# Designing a minibinder against CchlQ

How do you cover a surface that is both greasy and charged? This site on CchlQ, a Streptomyces protein, sets aromatic rings beside arginines, so a partner must bury the rings while accommodating the charges.

The target: MYIEFIAAVGRCHTRLRGIAQAQDPAVDPDLAARAALDEAAVHEVRERFFIDASADVAGAGQAMFQQLRAVQRVVGTGATHTSPAFHDAYHPYLDMVWAYRVAVRGELKDRTFSPASFGWDAWDGRERCPVCREELTAGA

Our starting binder, a helical protein of 84 residues: SREEKVRILAEDLEELIEDGMVPEQMIALAMYDLFLLVEKLKERRRQNGGSEEADKVLEAAKAVLRKGAKKVKNPEKFLKKLDQ

The two are predicted to dock like this:
Amino acid sequence: MYIEFIAAVGRCHTRLRGIAQAQDPAVDPDLAARAALDEAAVHEVRERFFIDASADVAGAGQAMFQQLRAVQRVVGTGATHTSPAFHDAYHPYLDMVWAYRVAVRGELKDRTFSPASFGWDAWDGRERCPVCREELTAGA
Amino acid sequence: SREEKVRILAEDLEELIEDGMVPEQMIALAMYDLFLLVEKLKERRRQNGGSEEADKVLEAAKAVLRKGAKKVKNPEKFLKKLDQ
């Protein structure tokens, strides 16, 4: 269920970002954002995920889900995908996705390779977001 | 099944690559997660013999990993390991 949960969350996030990007005046963003969770089956997969999850992975999964809901709420207000409001929710969401993937990998304890051997063990989060950096520069 | 898990993670990775806003560091972590499953499926094939389903799933996953390699650091080292 660990893999199915991250895939469902990812599908939901993709739908939410699409709503925020399209800004379709014929679409109610609140209704569409609520529907995104249902269409990605996030609640159903989350329920099954918690049946077998360890305490550490369950905690990371719940935190990730809470941040997905924060993104949903911001998109529901009509925020665009480049707005500060969207990015204030989006970056904590990405932080929790990172933590979830790390927790799952730590539980599986595969010793064959490490992301560090490819230089893939760093996570800078919001500090490297070009949209957030461009906005700060413009506001200076 | 192992094949289904590889398929699910490959689809997830492809969505991350095509999103356009996902940081390369997240794409790299997702590539590593898929790579581990691909290597385990390759090892199972060596021990138990191949199948048409496993071959199709491996080829599709490798294609997505090569696409992701264009967006991440140190792709040559990773691609050499993938081809082993």

Every structure and change in binding here is computed, not measured. We compare each mutant with the template, the best design so far.

## Glu15Gln + Lys73Glu

Evaluating Glu15Gln + Lys73Glu, we predict much stronger binding. In the binder's first helix, Glu15 only grazes the target, whereas Gln15 hydrogen-bonds to target Thr14. Loop residue 73 trades a backbone hydrogen bond to target Trp120 for a salt bridge with Arg128, which binder Glu24 also engages. Reversing the charge plausibly suits that arginine. Both mutations enter the template.

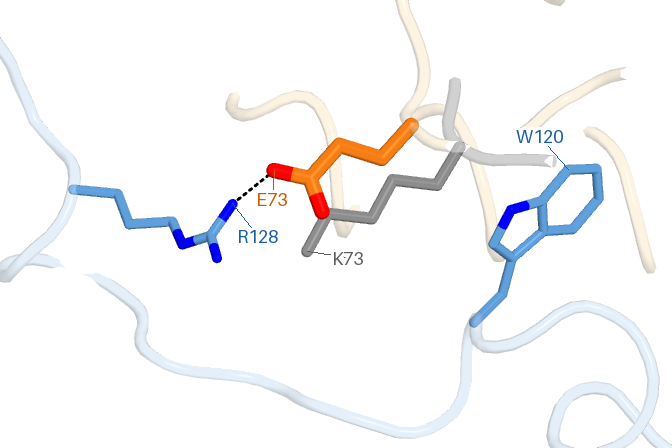
Lys73Glu, old side chain gray and new orange, with target Trp120 and Arg128 in blue. Here and below, any dashes link polar atoms that lie close in one sampled model; the text goes by what most predictions agree on, which may be fewer bonds.

## Met21Phe + Phe35Leu

For Met21Phe + Phe35Leu, the predicted outcome is a large loss of affinity. In the template, loop residue Met21 lies against target Arg17, His81 and His87, while Phe35, in the second helix, meets target Phe113 and Phe118. The mutant has no reliable pose, so its contacts cannot tell us why.

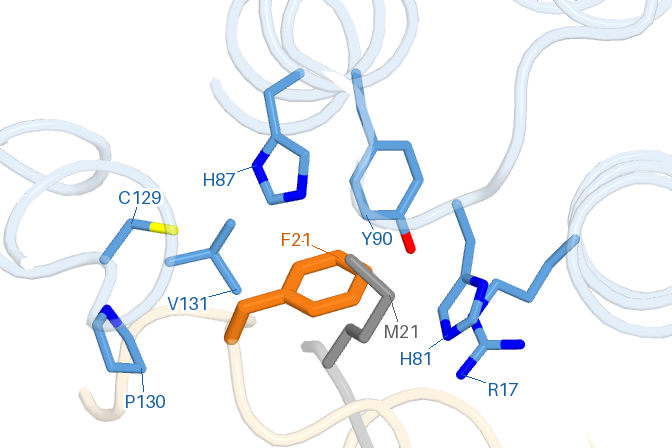
Met21Phe with target Arg17, His81, His87 and Tyr90.

## Asp12Asn + Gln47Arg

Note that Asp12Asn + Gln47Arg improves predicted affinity. Binder residue 12, in the first helix, exchanges its salt bridge with target Arg101 for a hydrogen bond. Residue 47 makes no lasting contact either way. The contacts don't readily explain the gain, but we carry both forward.

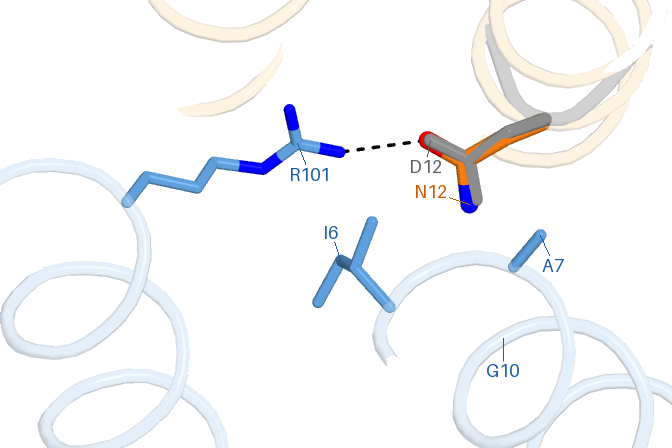
Asp12Asn with target Ile6, Ala7, Gly10 and Arg101.

## Ile8Trp + Phe78Ile

Ile8Trp + Phe78Ile probably binds far more loosely, by the calculation. Binder Trp8 extends beyond target Ile3 to Glu4 and Ala7. In the fourth helix, however, Ile78 keeps target Phe118 and loses Trp120, as does binder Tyr32. Poorer aromatic packing may outweigh the added surface.

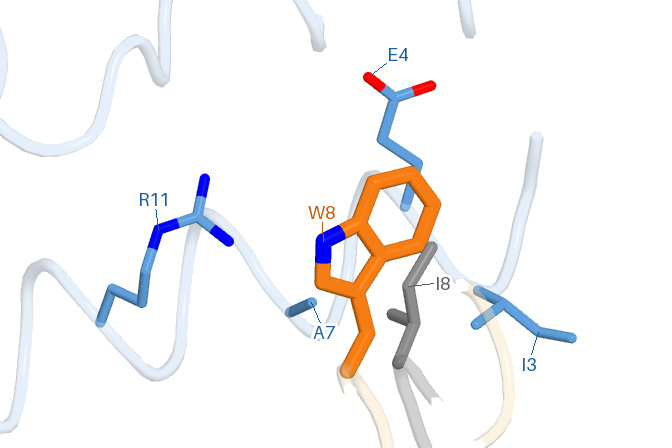
Ile8Trp with target Ile3, Glu4, Ala7 and Arg11.

## Lys5Tyr + Lys40Leu

With Lys5Tyr + Lys40Leu, we expect much weaker binding. Binder Tyr5 still touches target Ile3, but cannot form lysine's salt bridge with Glu4. Residue 40 has no persistent contact before or after, while binder Leu37 slips off Ile3. The missing charge pair may contribute.

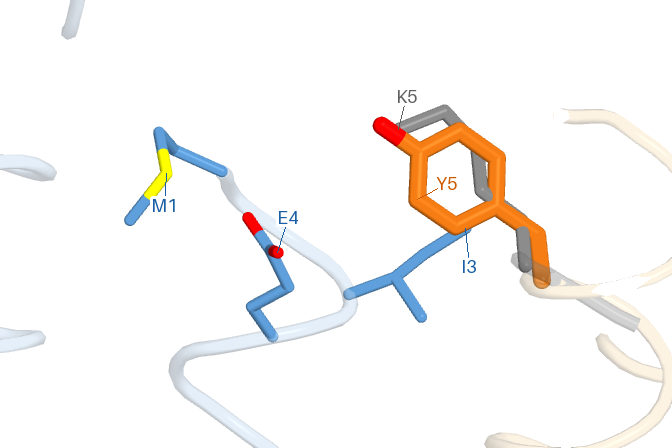
Lys5Tyr with target Met1, Ile3 and Glu4.

## Asp19Glu + Phe35Thr

The prediction for Asp19Glu + Phe35Thr is a large drop in affinity. The longer binder Glu19 keeps the salt bridge to target Arg17 and adds a hydrogen bond to His13. But Thr35 loses target Phe118, as does nearby binder Tyr32. Threonine may be too small to cover this aromatic patch.

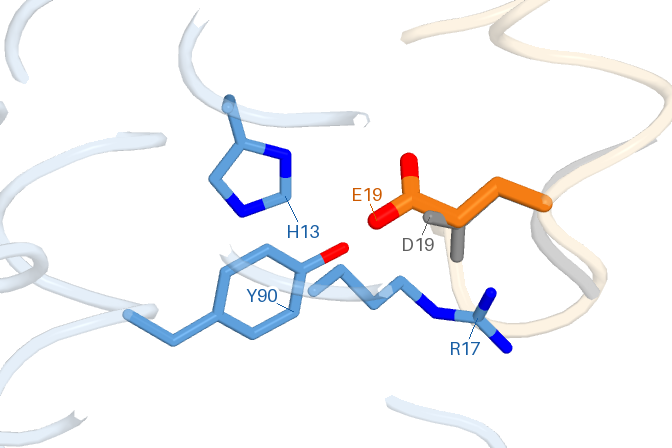
Asp19Glu with target His13, Arg17 and Tyr90.

## Met21Asp + Leu29Ser

Notice that Met21Asp + Leu29Ser raises predicted affinity. Binder Asp21 gives up methionine's packing and its backbone hydrogen bond to target Tyr90, taking over the Arg17 salt bridge from binder Asp19. In the second helix, Ser29 loses leucine's contact with target Arg101, stays against Trp98 and hydrogen-bonds to Arg105. Polar partners seem to suit these arginines. Both join the template.

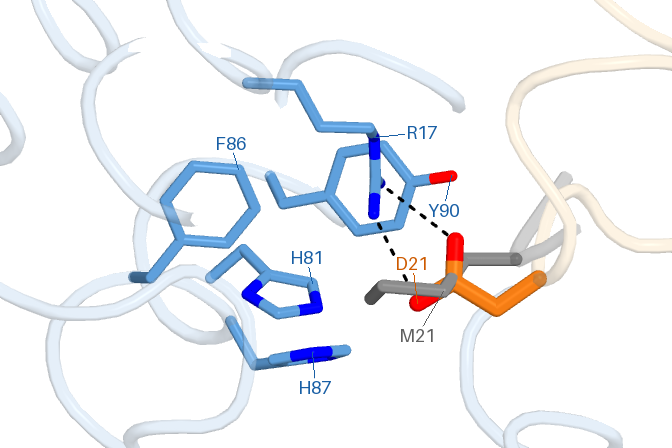
Met21Asp with target Arg17, His81, His87 and Tyr90.

## Glu39Gln + Lys56Ala

Glu39Gln + Lys56Ala is probably indistinguishable from the template in modelled binding. Binder residue 39 rests on target Phe113 as either acid or amide, so its charge seems unimportant. Residue 56, in the third helix, has no regular target partner. We keep the template.

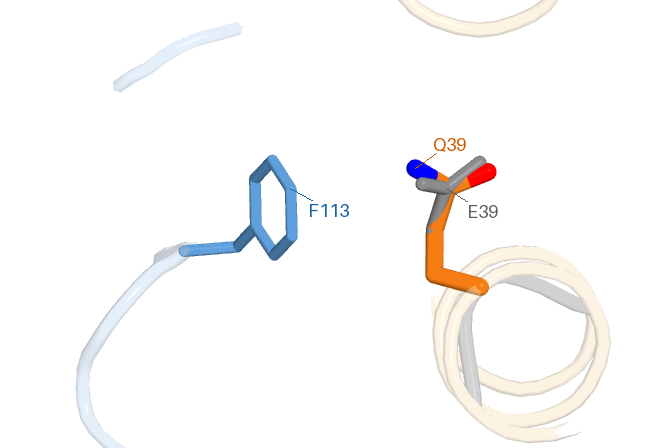
Glu39Gln with target Phe113.

## Met26Glu + Leu37Ala

Evaluating Met26Glu + Leu37Ala, we predict far weaker binding. In the template's second helix, Met26 nestles among target Leu94, Val97, Trp98 and Trp123, and Leu37 touches Ile3. No trustworthy pose emerges for the mutant, but burying a carboxylate in that greasy pocket would plausibly be costly.

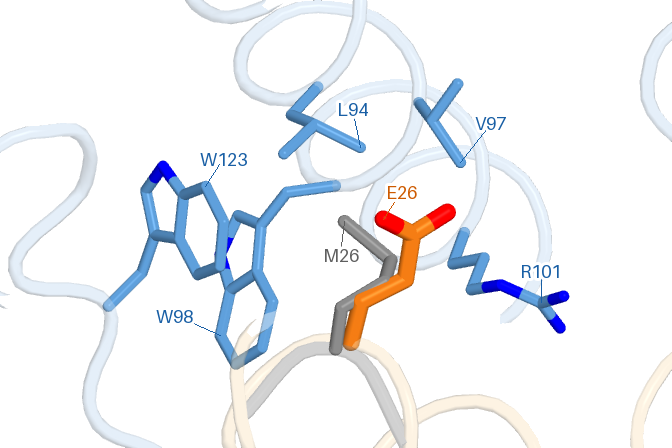
Met26Glu, laid onto the earlier design's pose, with target Leu94, Val97, Trp98 and Trp123.

## Gln15Asn + Ala28Gly

For Gln15Asn + Ala28Gly, the computed outcome is a large loss of affinity. Binder Gln15 only brushes the target in this template, as does Asn15. Gly28 loses most of alanine's contact with target Trp120. Glycine also destabilizes helices, which may explain why binder Tyr32 loses its hydrogen bond to the target's Ser114 backbone.

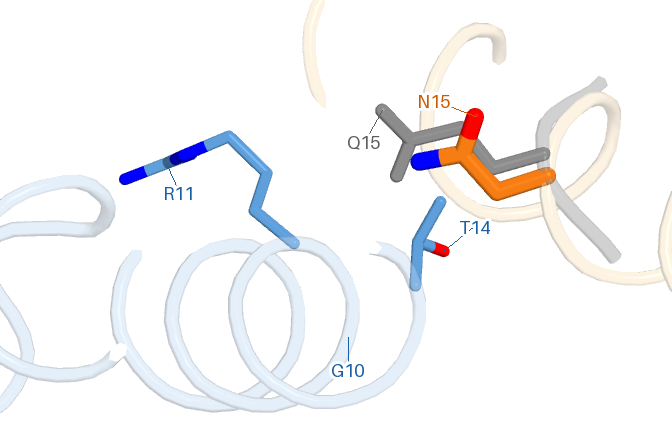
Gln15Asn with target Gly10, Arg11 and Thr14.

## Gln25Lys + Met26His

Note that Gln25Lys + Met26His sharply weakens predicted affinity. Binder Gln25 hydrogen-bonds to the target's Ala122 backbone and to both backbone and side chain of Asp124. Lys25 abandons these bonds and lies against Trp98 and Trp123. Of methionine's pocket, binder His26 retains only Leu94. Either loss could matter.

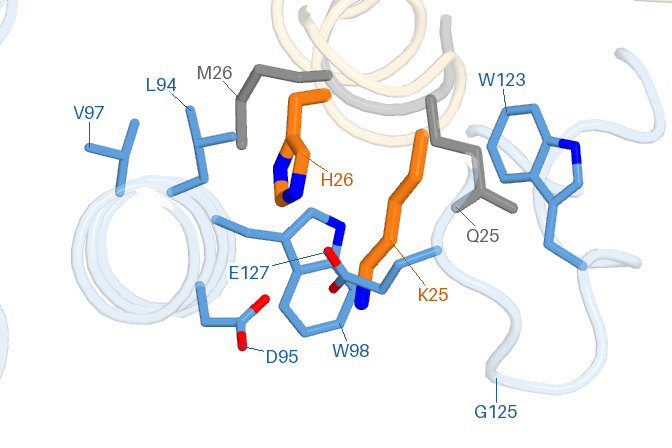
Gln25Lys + Met26His with target Leu94, Val97, Trp98 and Trp123.

## Gln15His + Phe35Leu

Gln15His + Phe35Leu comes out probably looser in the prediction. Binder His15 remains marginal, and Leu35 still reaches target Phe113 and Phe118. Yet binder Tyr32 loses Trp120 and its Ser114 hydrogen bond. Leucine may cover the patch without supporting its neighbor as phenylalanine does.

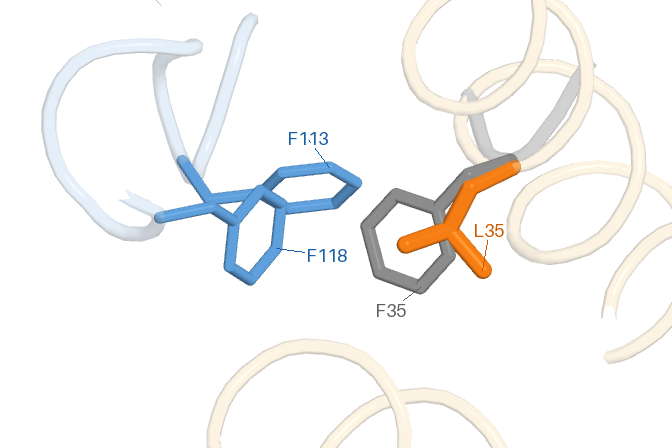
Phe35Leu with target Phe113 and Phe118.

## Pro23Gln + Ser29Trp

With Pro23Gln + Ser29Trp, we expect much weaker binding. Binder loop residue 23 trades packing on target Leu94 and Trp123 for a hydrogen bond to the Gly125 backbone. Trp29 spreads onto target Arg101, Val102 and Pro115 but forfeits serine's bonds to Arg105. The added bulk apparently fails to repay these losses.

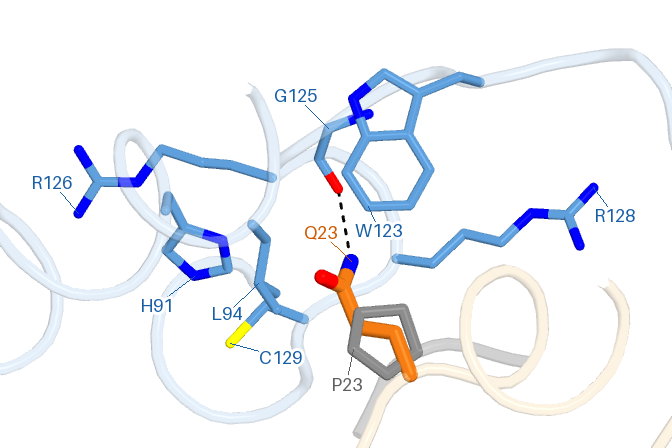
Pro23Gln with target Leu94, Trp123 and Gly125.

## Gln25Phe + Ala28Ser

The prediction for Gln25Phe + Ala28Ser is a steep fall in affinity. Binder Ser28 touches target Trp120 as alanine does. Phe25 keeps Trp123 but cannot hydrogen-bond to Ala122 or Asp124. Taken with the lysine mutant, this suggests that the target loop favors glutamine's amide.

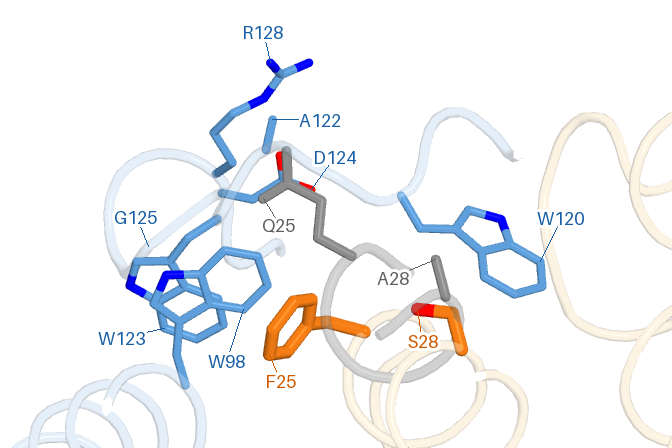
Gln25Phe + Ala28Ser with target Trp120, Ala122, Trp123 and Asp124.

## Val72Phe + Phe78Ile

Observe that Val72Phe + Phe78Ile greatly lowers predicted affinity. Binder loop residue 72 goes from skimming target Trp120 to packing against it, and Ile78 here retains both Phe118 and Trp120. Binder Tyr32, though, loses Phe118 and its Ser114 bond. Both Ile78 mutants disturb Tyr32, hinting that Phe78 helps seat it.

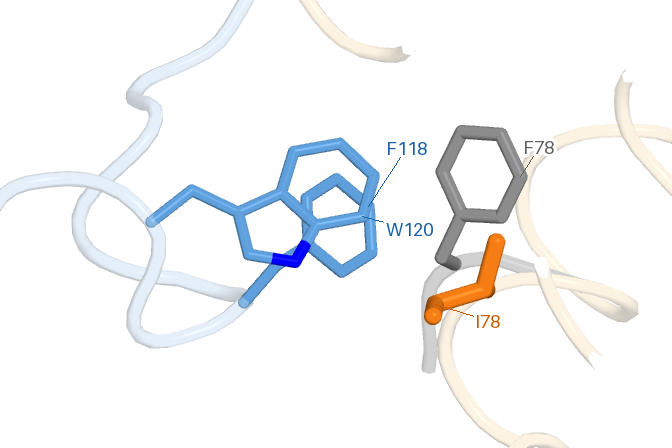
Phe78Ile with target Phe118 and Trp120.

## Asp19Glu + Phe35Asn

Asp19Glu + Phe35Asn is modelled as probably far looser. Binder Glu19 adds a salt bridge to target Arg17, which Asp19 now merely touches. Asn35 loses target Phe118 and scarcely reaches Phe113, while binder Tyr32 again loses Phe118 and Ser114. A small polar residue seems a poor fit, though both such mutants also carry Glu19.

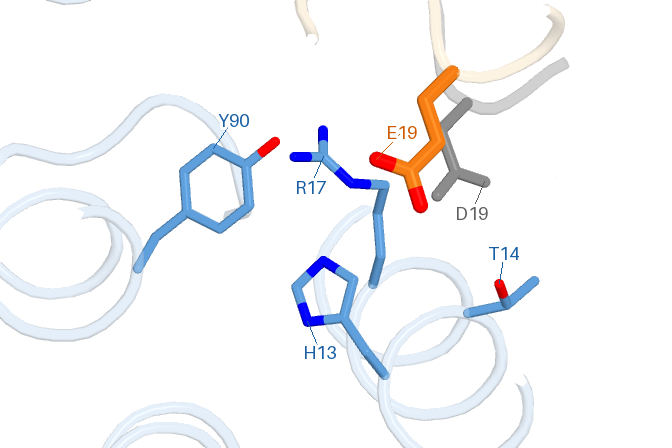
Asp19Glu with target His13, Thr14, Arg17 and Tyr90.

## What CchlQ wants from a binder

The best design carries Glu15Gln + Lys73Glu, Asp12Asn + Gln47Arg and Met21Asp + Leu29Ser, and is predicted to bind far better than the start.

Its sequence: SREEKVRILAENLEQLIEDGDVPEQMIASAMYDLFLLVEKLKERRRRNGGSEEADKVLEAAKAVLRKGAKKVENPEKFLKKLDQ

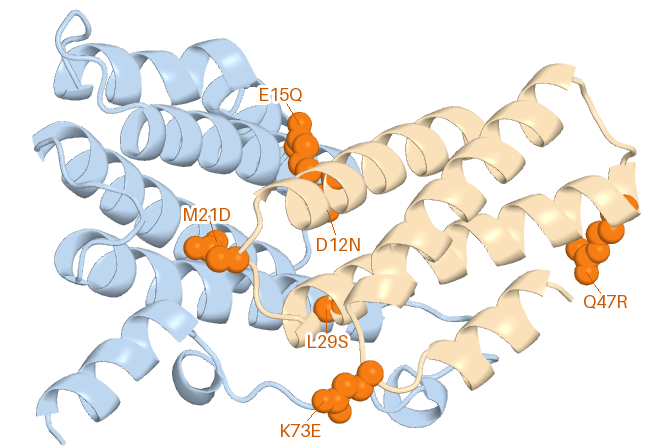
The final complex, target pale blue and binder pale orange, with side chains that differ from the start as orange spheres.

Because mutations come in pairs, individual roles remain inferences. In particular, binder Gln15 and Glu73 no longer show firm target contacts in the final model.

The predictions favor a hydrophobic center. Binder Pro23 and Met26 cover the target's patch around Leu94 and Trp123, while Ala28, Tyr32, Phe35 and Phe78 pack against the surface formed by Phe113, Phe118 and Trp120. Binder Lys5, Ile8, Leu9 and Leu37 gather around target Ile3.

Around that center, they favor well-placed polar groups: binder Gln25 and Tyr32 bonding to the target's loop backbone, Asp21 facing Arg17, and Asn12, Ser29 and Asp33 meeting Arg101 and Arg105.

They disfavor shrinking the binder's phenylalanines, putting polar or charged groups at position 26, replacing the amide at 25, and adding bulky rings at the expense of existing contacts.